# Side-chain changes in a minibinder against ribosome-binding factor A

The target is bacterial ribosome-binding factor A.

Target sequence: MSRRSNNGSARQYPRTARLNELLREIIAEEIDHLDDDRLQLLTVTSVVVDGDLRHAQVFYDSLQGEEGDAEILEALGEMRWKLQGAIARQARMKHTPGLSFAPDHGVRSGARIESLLAELPEPGPEPTES

Starting binder, 82 residues: GEEEVRATIEYMRRVAKGGAPYERIEAGAEEVRRRVSVPTMVRVSKEVFKVEDPEVKKDLRLFLRIYTKVVMRARHEALLRQ

Here is the predicted structure of the unmutated complex.
């Protein structure tokens, strides 16, 4: 199979593709169960585990766009060990990978026009009192 | 504006009121996707964060979770057509 048709393209095969998808499902489900207010509009779009399985990068998108990233990254950082615990229970890896989090810029570029339009209707004067 | 946010929250409460089946909430989320802008829904989510009644908050958070999945699915389908 791999020797017949892989001339001249990428030489790298995704050795961890099944593991990546398994980790994505585990992480997404745990975020839903943790039910954090800061993550209500978030989707985990992909997970990429390193070849040595020591680290995985978790990509997300949010309907808040870039404006929400600081709050989202803070929340994900605070729950990191809970997410790792879910992986340890369900993925049966020899070592549970460390996690880092980043917005999914590939998915986000398709949504950017909507975010910019959202900012246009908000410039009204706000009273200081609720 | 503020009226649209309040009306949307009222609709969400009615659709997702305790024990509503997933299919009903999904249909309501699809209606909101078609009629209410995403920026308005971001404002809605901030108001839901402030809700103090735990049963009401639970219903509204469930709606928002399903809404987010509905929107992301529609965006993914649109990208595949390109």
């Amino acid at each position: 199979m791999s020797r017949r048709s892989n001339n001249g393209s990428a030489r790298q095969y995704p050795r961890t593709a099944r593991l990546n998808e398994l980790l994505r499902e585990i992480i997404a489900e745990e975020i839903d169960h943790l039910d954090d207010d800061r993550l209500q509009l978030l989707t985990v779009t992909s997970v990429v585990v390193d070849g040595d399985l020591r680290h995985a990068q978790v990509f997300y998108d949010s309907l808040q766009g870039e404006e929400g990233d600081a709050e989202i990254l803070e929340a994900l950082g605070e729950m990191r060990w809970k997410l790792q615990g879910a992986i340890a229970r369900q993925a049966r890896m020899k070592h549970t990978p460390g996690l880092s989090f980043a917005p999914d810029h590939g998915v986000r570029s398709g949504a950017r026009i909507e975010s910019l339009l959202a900012e246009l209707p908000e410039p009204g004067p706000e009273p200081t009192e609720s | 504006g503020e009226e649209e946010v309040r009306a949307t929250i009222e609709y969400m409460r009615r659709v997702a009121k305790g024990g509503a089946p997933y299919e009903r909430i999904e249909a309501g989320a699809e209606e909101v996707r078609r009629r209410v802008s995403v920026p308005t829904m971001v404002r809605v989510s901030k108001e839901v964060f402030k809700v103090e009644d735990p049963e009401v908050k639970k219903d509204l958070r469930l709606f928002l979770r399903i809404y987010t999945k509905v929107v992301m699915r529609a965006r993914h389908e649109a990208l595949l057509r390109q």

All structures and changes in binding described here come from computational prediction, with no laboratory measurement.

## Round 1: R61A and R65S

Together, R61A and R65S underperform the starting design in silico by a wide margin. Both positions lie in the binder's helix 4. R61 normally forms salt bridges with the target's loop residues D35 and D37 and hydrogen-bonds to the D35 backbone, while R65 rests against the target's D32. The variant has no reliable modelled pose. Removing positive charge opposite an acidic patch is a likely cause, though neither change is isolated.

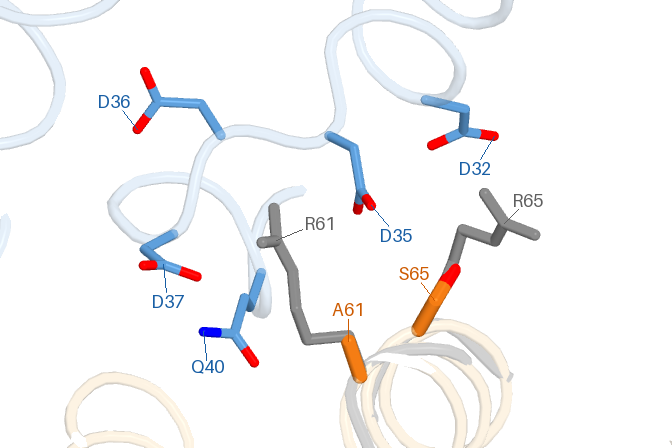
R61A and R65S overlaid on the earlier pose near target D32, D35 and D37, with old side chains gray, new ones orange and target residues blue. In every panel, a dashed line is a polar contact in that particular model; only those that persist from model to model count as bonds in the text.

## Round 2: L64R

With L64R, the binder is predicted to bind far more weakly. This helix 4 leucine only grazes the target's Q40 and L41, yet arginine leaves the complex without a dependable pose. A long, charged side chain may be hard to accommodate beside the nonpolar L41.

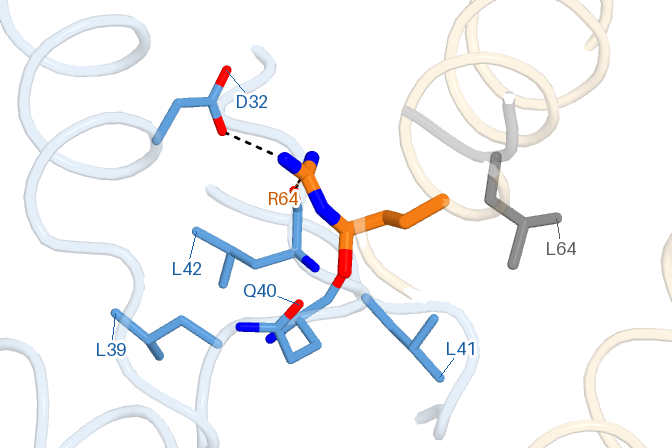
L64R beside target Q40, L41 and L42.

## Round 3: R61M and K69E

The pairing of R61M and K69E strongly underperforms in silico. Methionine cannot reproduce R61's salt bridges to the target's D35 and D37, and glutamate puts a negative charge where helix 4's K69 pairs with the target's D32. No convincing pose emerges, and either change could be responsible.

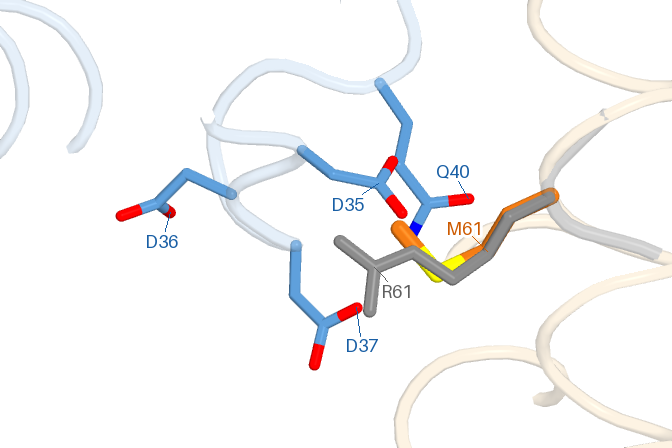
R61M overlaid on the earlier pose near target D35, D37 and Q40.

## Round 4: R43K

R43K leaves predicted binding essentially unchanged. Neither side chain at this helix 3 position holds a steady contact with the target, which probably explains the tolerance. Elsewhere, binder T68 gains contact with target L42, and binder R75 loses contact with target A111. The starting design remains the current lead.

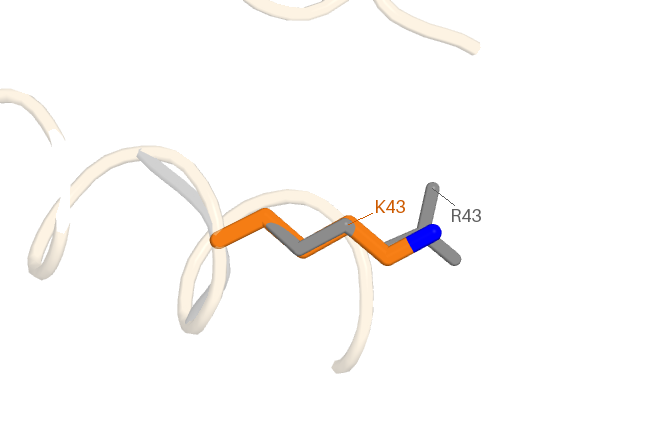
R43K with the old binder overlaid on the new pose and no target residue near enough to draw.

## Round 5: F49Y and R65F

Predicted binding is much weaker when F49Y accompanies R65F. The first change adds a hydroxyl to a helix 3 ring that lies against the target's D37. The second puts an uncharged ring where arginine meets the target's D32, plausibly a poor match for a carboxylate. The variant cannot be placed with confidence, and the two effects cannot be separated.

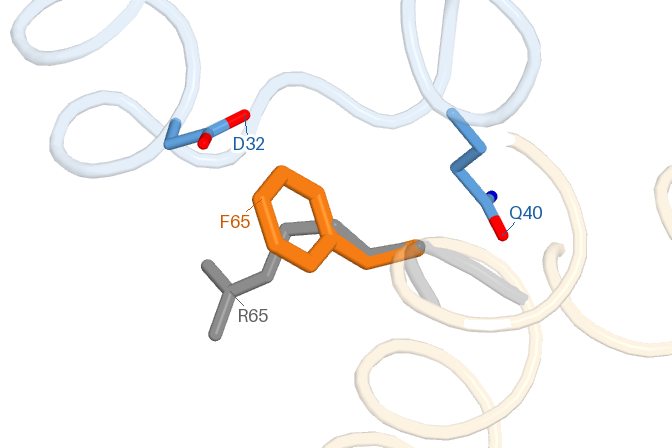
R65F overlaid on the earlier pose near target D32 and Q40.

## Round 6: V42T

V42T underperforms heavily in silico. The binder's V42, in helix 3, sits against the target's L41 and Q64. Threonine keeps the branched shape but trades a methyl for a hydroxyl, and no trustworthy pose results. The site appears to suit valine's small, wholly nonpolar surface.

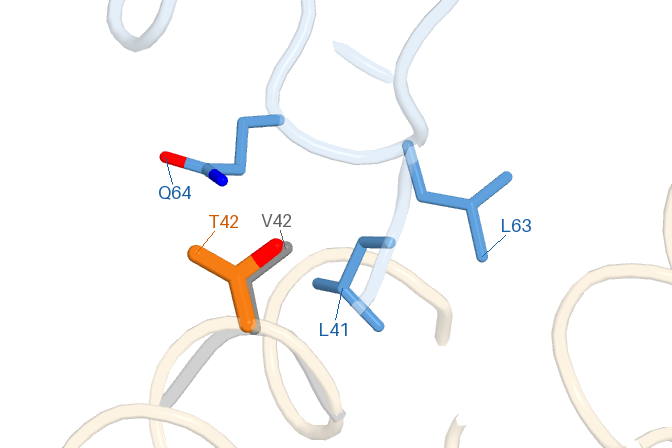
V42T overlaid on the earlier pose near target L41, L63 and Q64.

## Round 7: T68A

The T68A variant is predicted to bind more weakly than the current lead. In helix 4, T68 touches the target's L41 and L63, whereas alanine reaches only L41. The pose moves: binder L64 settles against target Q40 and L41, but binder M72 loses target S62 and L63. Alanine seems too small to maintain the packing around L63.

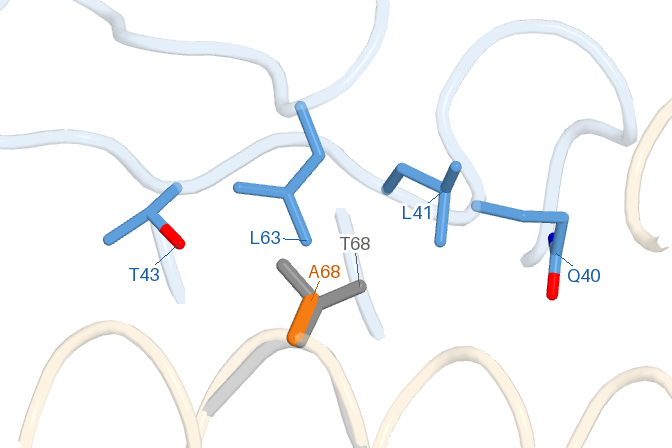
T68A near target L41, T43 and L63, with the old binder overlaid on the new pose.

## Round 8: S45M

S45M outperforms the starting design in silico. Serine at this helix 3 position touches only the target's L41, while methionine also reaches Q64. Nearby, binder L64 now packs against target Q40 and L41, and binder R65 gains a hydrogen bond to Q40. The longer, flexible side chain probably fills spare room and helps seat both helices against the loops. This variant becomes the current lead.

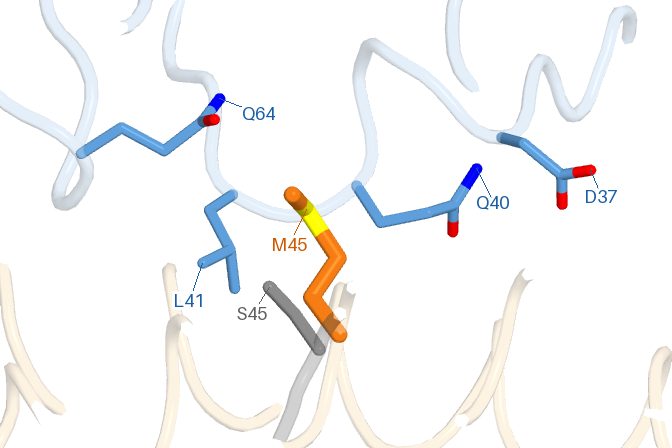
S45M among target D37, Q40, L41 and Q64.

## Round 9: T68F

Introducing T68F makes predicted binding far weaker. In the current lead, T68 hydrogen-bonds to the backbone of target Q40 as well as touching L41 and L63. Phenylalanine has no hydroxyl and is much bulkier, and the variant finds no reliable pose. Taken with T68A, this suggests that the site needs threonine's particular size and perhaps its hydrogen bond.

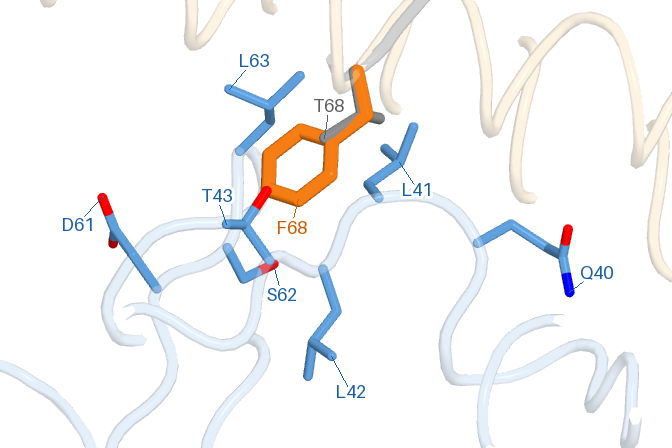
T68F overlaid on the earlier pose near target Q40, L41, T43 and L63.

## Round 10: R65K

R65K substantially underperforms the current lead in silico. Here R65 forms salt bridges with the target's D32 and D35 and a hydrogen bond with Q40. Lysine retains only the D32 interaction. Binder K69 also loses its salt bridge to D32, and binder M72 parts from target T43. In this sequence context, positive charge alone seems insufficient to hold the polar network together.

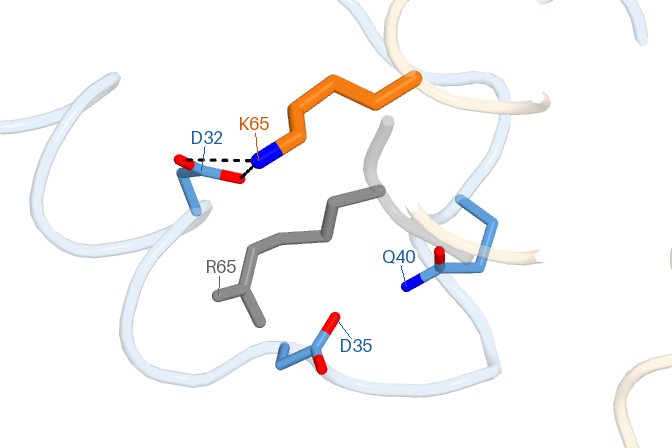
R65K beside target D32, D35 and Q40.

## Round 11: R61V

Predicted binding falls sharply with R61V. The binder's arginine lies along the target's D35, D37 and Q40, pairing with the aspartates and hydrogen-bonding to the D35 backbone. Short, nonpolar valine can supply none of those polar interactions, which likely explains the absence of a credible pose.

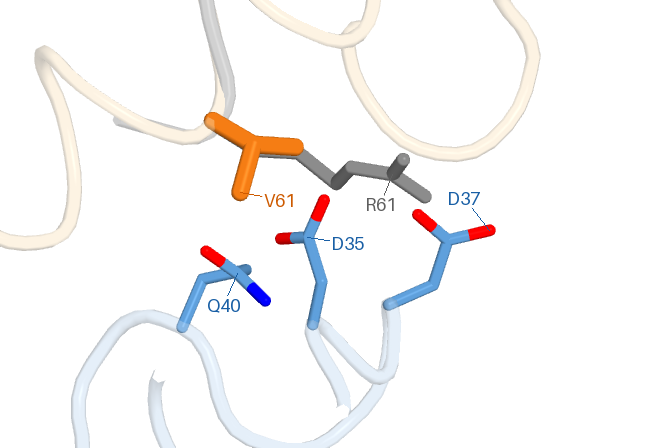
R61V overlaid on the earlier pose near target D35, D37 and Q40.

## Round 12: E2A

E2A performs about as well as the current lead in silico. The position is in the binder's helix 1, and neither glutamate nor alanine contacts the target consistently. The pose shifts without an evident benefit, and the change is not kept.

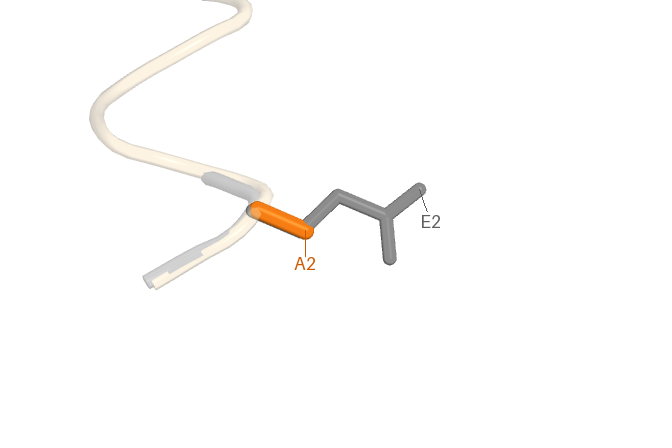
E2A with the old binder overlaid on the new pose and no target residue within drawing range.

## Round 13: R61Q

The binder carrying R61Q is predicted to bind much more weakly. Glutamine hydrogen-bonds to the target's D37 and still touches Q40, but the salt bridges and the bond to the D35 backbone disappear. Binder R65 also loses its hold on Q40. A neutral hydrogen-bond donor appears to be a poor substitute for arginine's charge and reach.

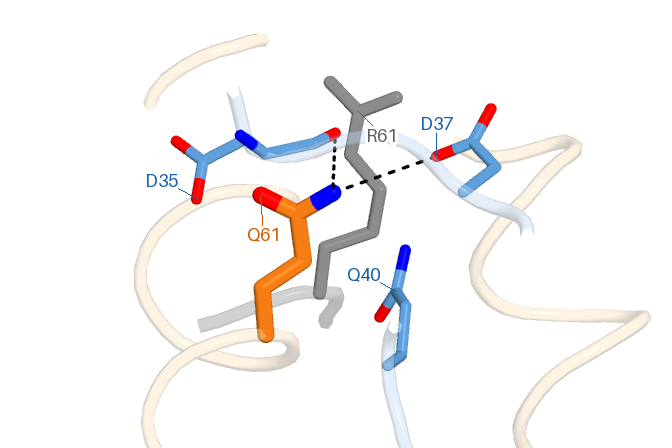
R61Q beside target D35, D37 and Q40.

## Round 14: R61E

In silico, R61E underperforms severely. It replaces the arginine that pairs with the target's D35 and D37 with another acid, and no dependable pose is found. Repulsion may contribute, but the neutral replacements also fare badly, so losing arginine's interactions is probably enough.

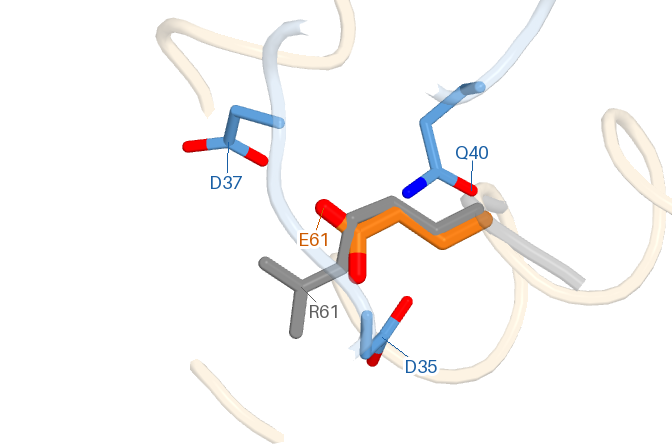
R61E overlaid on the earlier pose near target D35, D37 and Q40.

## Round 15: K57I

K57I brings a large drop in predicted binding. Helix 4's K57 forms a salt bridge with the target's D37, whereas isoleucine makes no lasting contact. As the pose shifts, binder F49 meets target Q40, while binder L64 and R65 lose it. The lysine may help hold the binder in register along this loop.

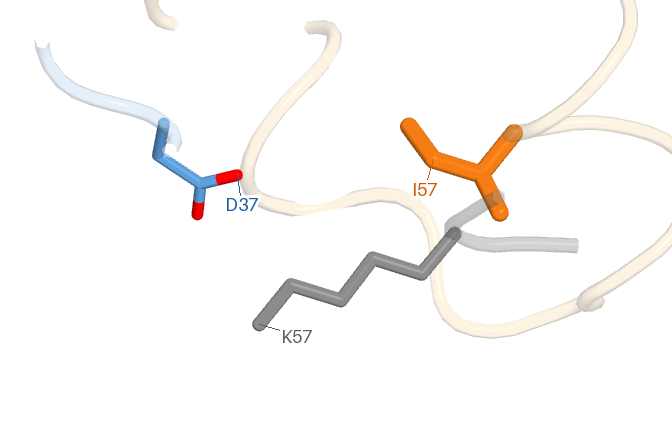
K57I beside target D37.

## Round 16: F49A and R65K

Combined, F49A and R65K outperform the current lead in silico. A49 still touches the target's D37, as phenylalanine does. K65 gives up arginine's contacts with target Q40, but keeps the salt bridges to D32 and D35 and adds a hydrogen bond to the D32 backbone.

R65K alone is strongly unfavorable in round 10, so the lysine's effect depends on position 49. Removing the ring may let the binder settle differently against the acidic patch, although the contacts do not establish this and F49A is not tested alone. Both changes join S45M in the current lead.

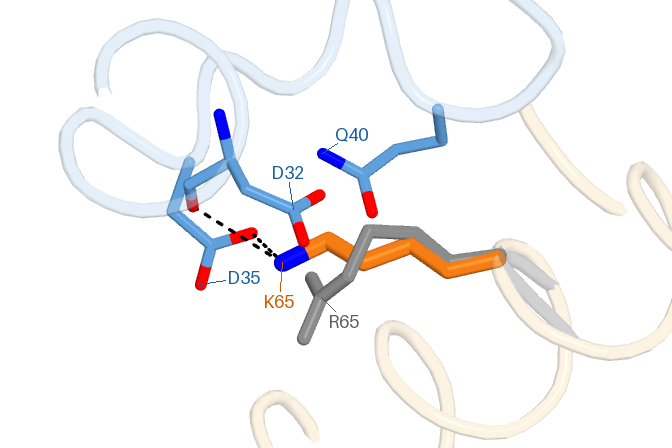
R65K near target D32, D35 and Q40, with the old binder overlaid on the new pose.

## Round 17: V42I and M45L

With V42I and M45L in helix 3, the binder is predicted to bind far more weakly. I42 retains valine's contact with the target's Q64. L45 keeps target Q40 and L41 but no longer touches Q64 as methionine does. Leucine's shorter, branched shape or isoleucine's extra bulk could disturb the fit, and this round cannot distinguish them.

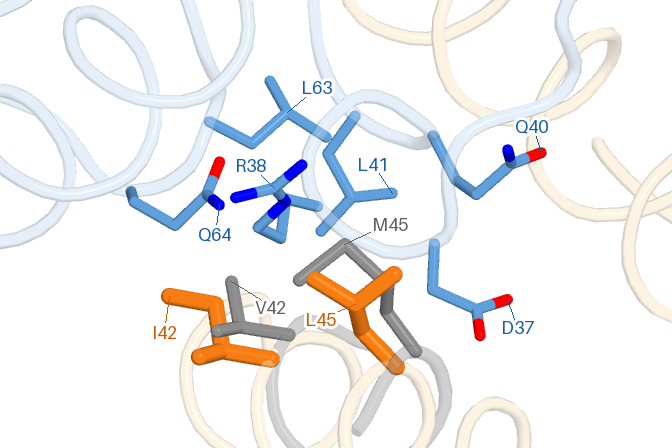
V42I and M45L near target Q40, L41, L63 and Q64.

## Round 18: R61Q and R75M

R61Q together with R75M markedly underperforms in silico. Q61 again hydrogen-bonds to the target's D37 and touches Q40, without arginine's salt bridges or its bond to the D35 backbone. Farther along helix 4, R75 only brushes target L63, while M75 reaches target I113 and L116 in a shifted pose. Round 13 makes R61Q the likelier cause, and the new nonpolar contacts do not rescue the pair.

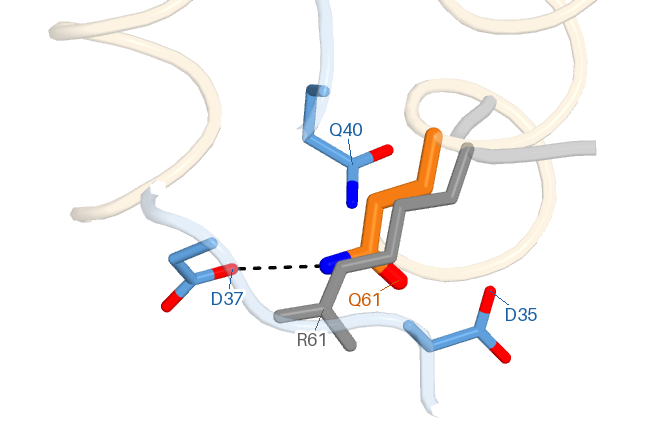
R61Q near target D35, D37 and Q40.

## The resulting design

The best design comes from round 16 and carries S45M, F49A and R65K. It is predicted to bind far more tightly than the starting binder, with a confidently modelled interface.

Final sequence: GEEEVRATIEYMRRVAKGGAPYERIEAGAEEVRRRVSVPTMVRVMKEVAKVEDPEVKKDLRLFLKIYTKVVMRARHEALLRQ

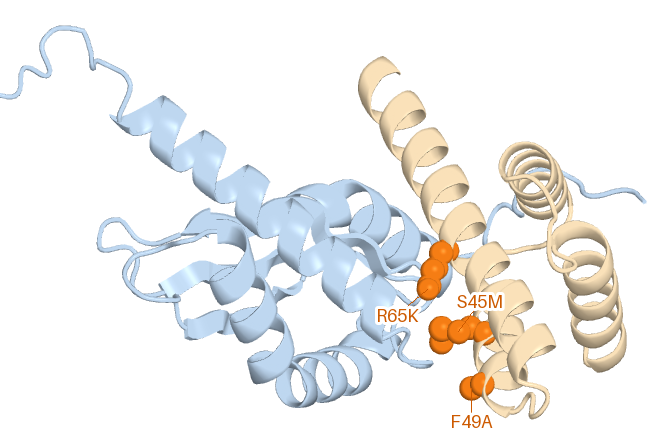
The whole final complex, with the target pale blue, the binder pale orange and side chains that differ from the start as orange spheres.

## What the predictions favor

The predictions favor positive charge along binder helix 4, facing the target's D32, D35 and D37. Arginine at 61 has the strongest support, since every variant replacing it underperforms heavily in silico. Lysine at 57 is also favored for its pairing with D37. Position 65 suits a basic residue, with arginine preferred alongside F49 and lysine favored only in combination with A49.

Beside these charges, the target's Q40, L41, L63 and Q64 call for closely fitted, mostly nonpolar side chains. The preferred binder residues are a small valine at 42, a flexible methionine at 45, leucine at 64 and threonine at 68, which combines packing with a bond to the Q40 backbone. Binder V38, Y67, V71 and M72 complete the cover over target L63, though their alternatives are untested.

The modelled results argue against neutral or acidic residues at binder positions 57 and 61, a hydroxyl at 42, arginine at 64, and either shrinking 68 to alanine or enlarging it to phenylalanine. The changes tried at 2 and 43, outside the interface, make little predicted difference. Within it, even conservative swaps such as R65K or V42I with M45L can be costly in silico, so each needs judging in its full sequence context.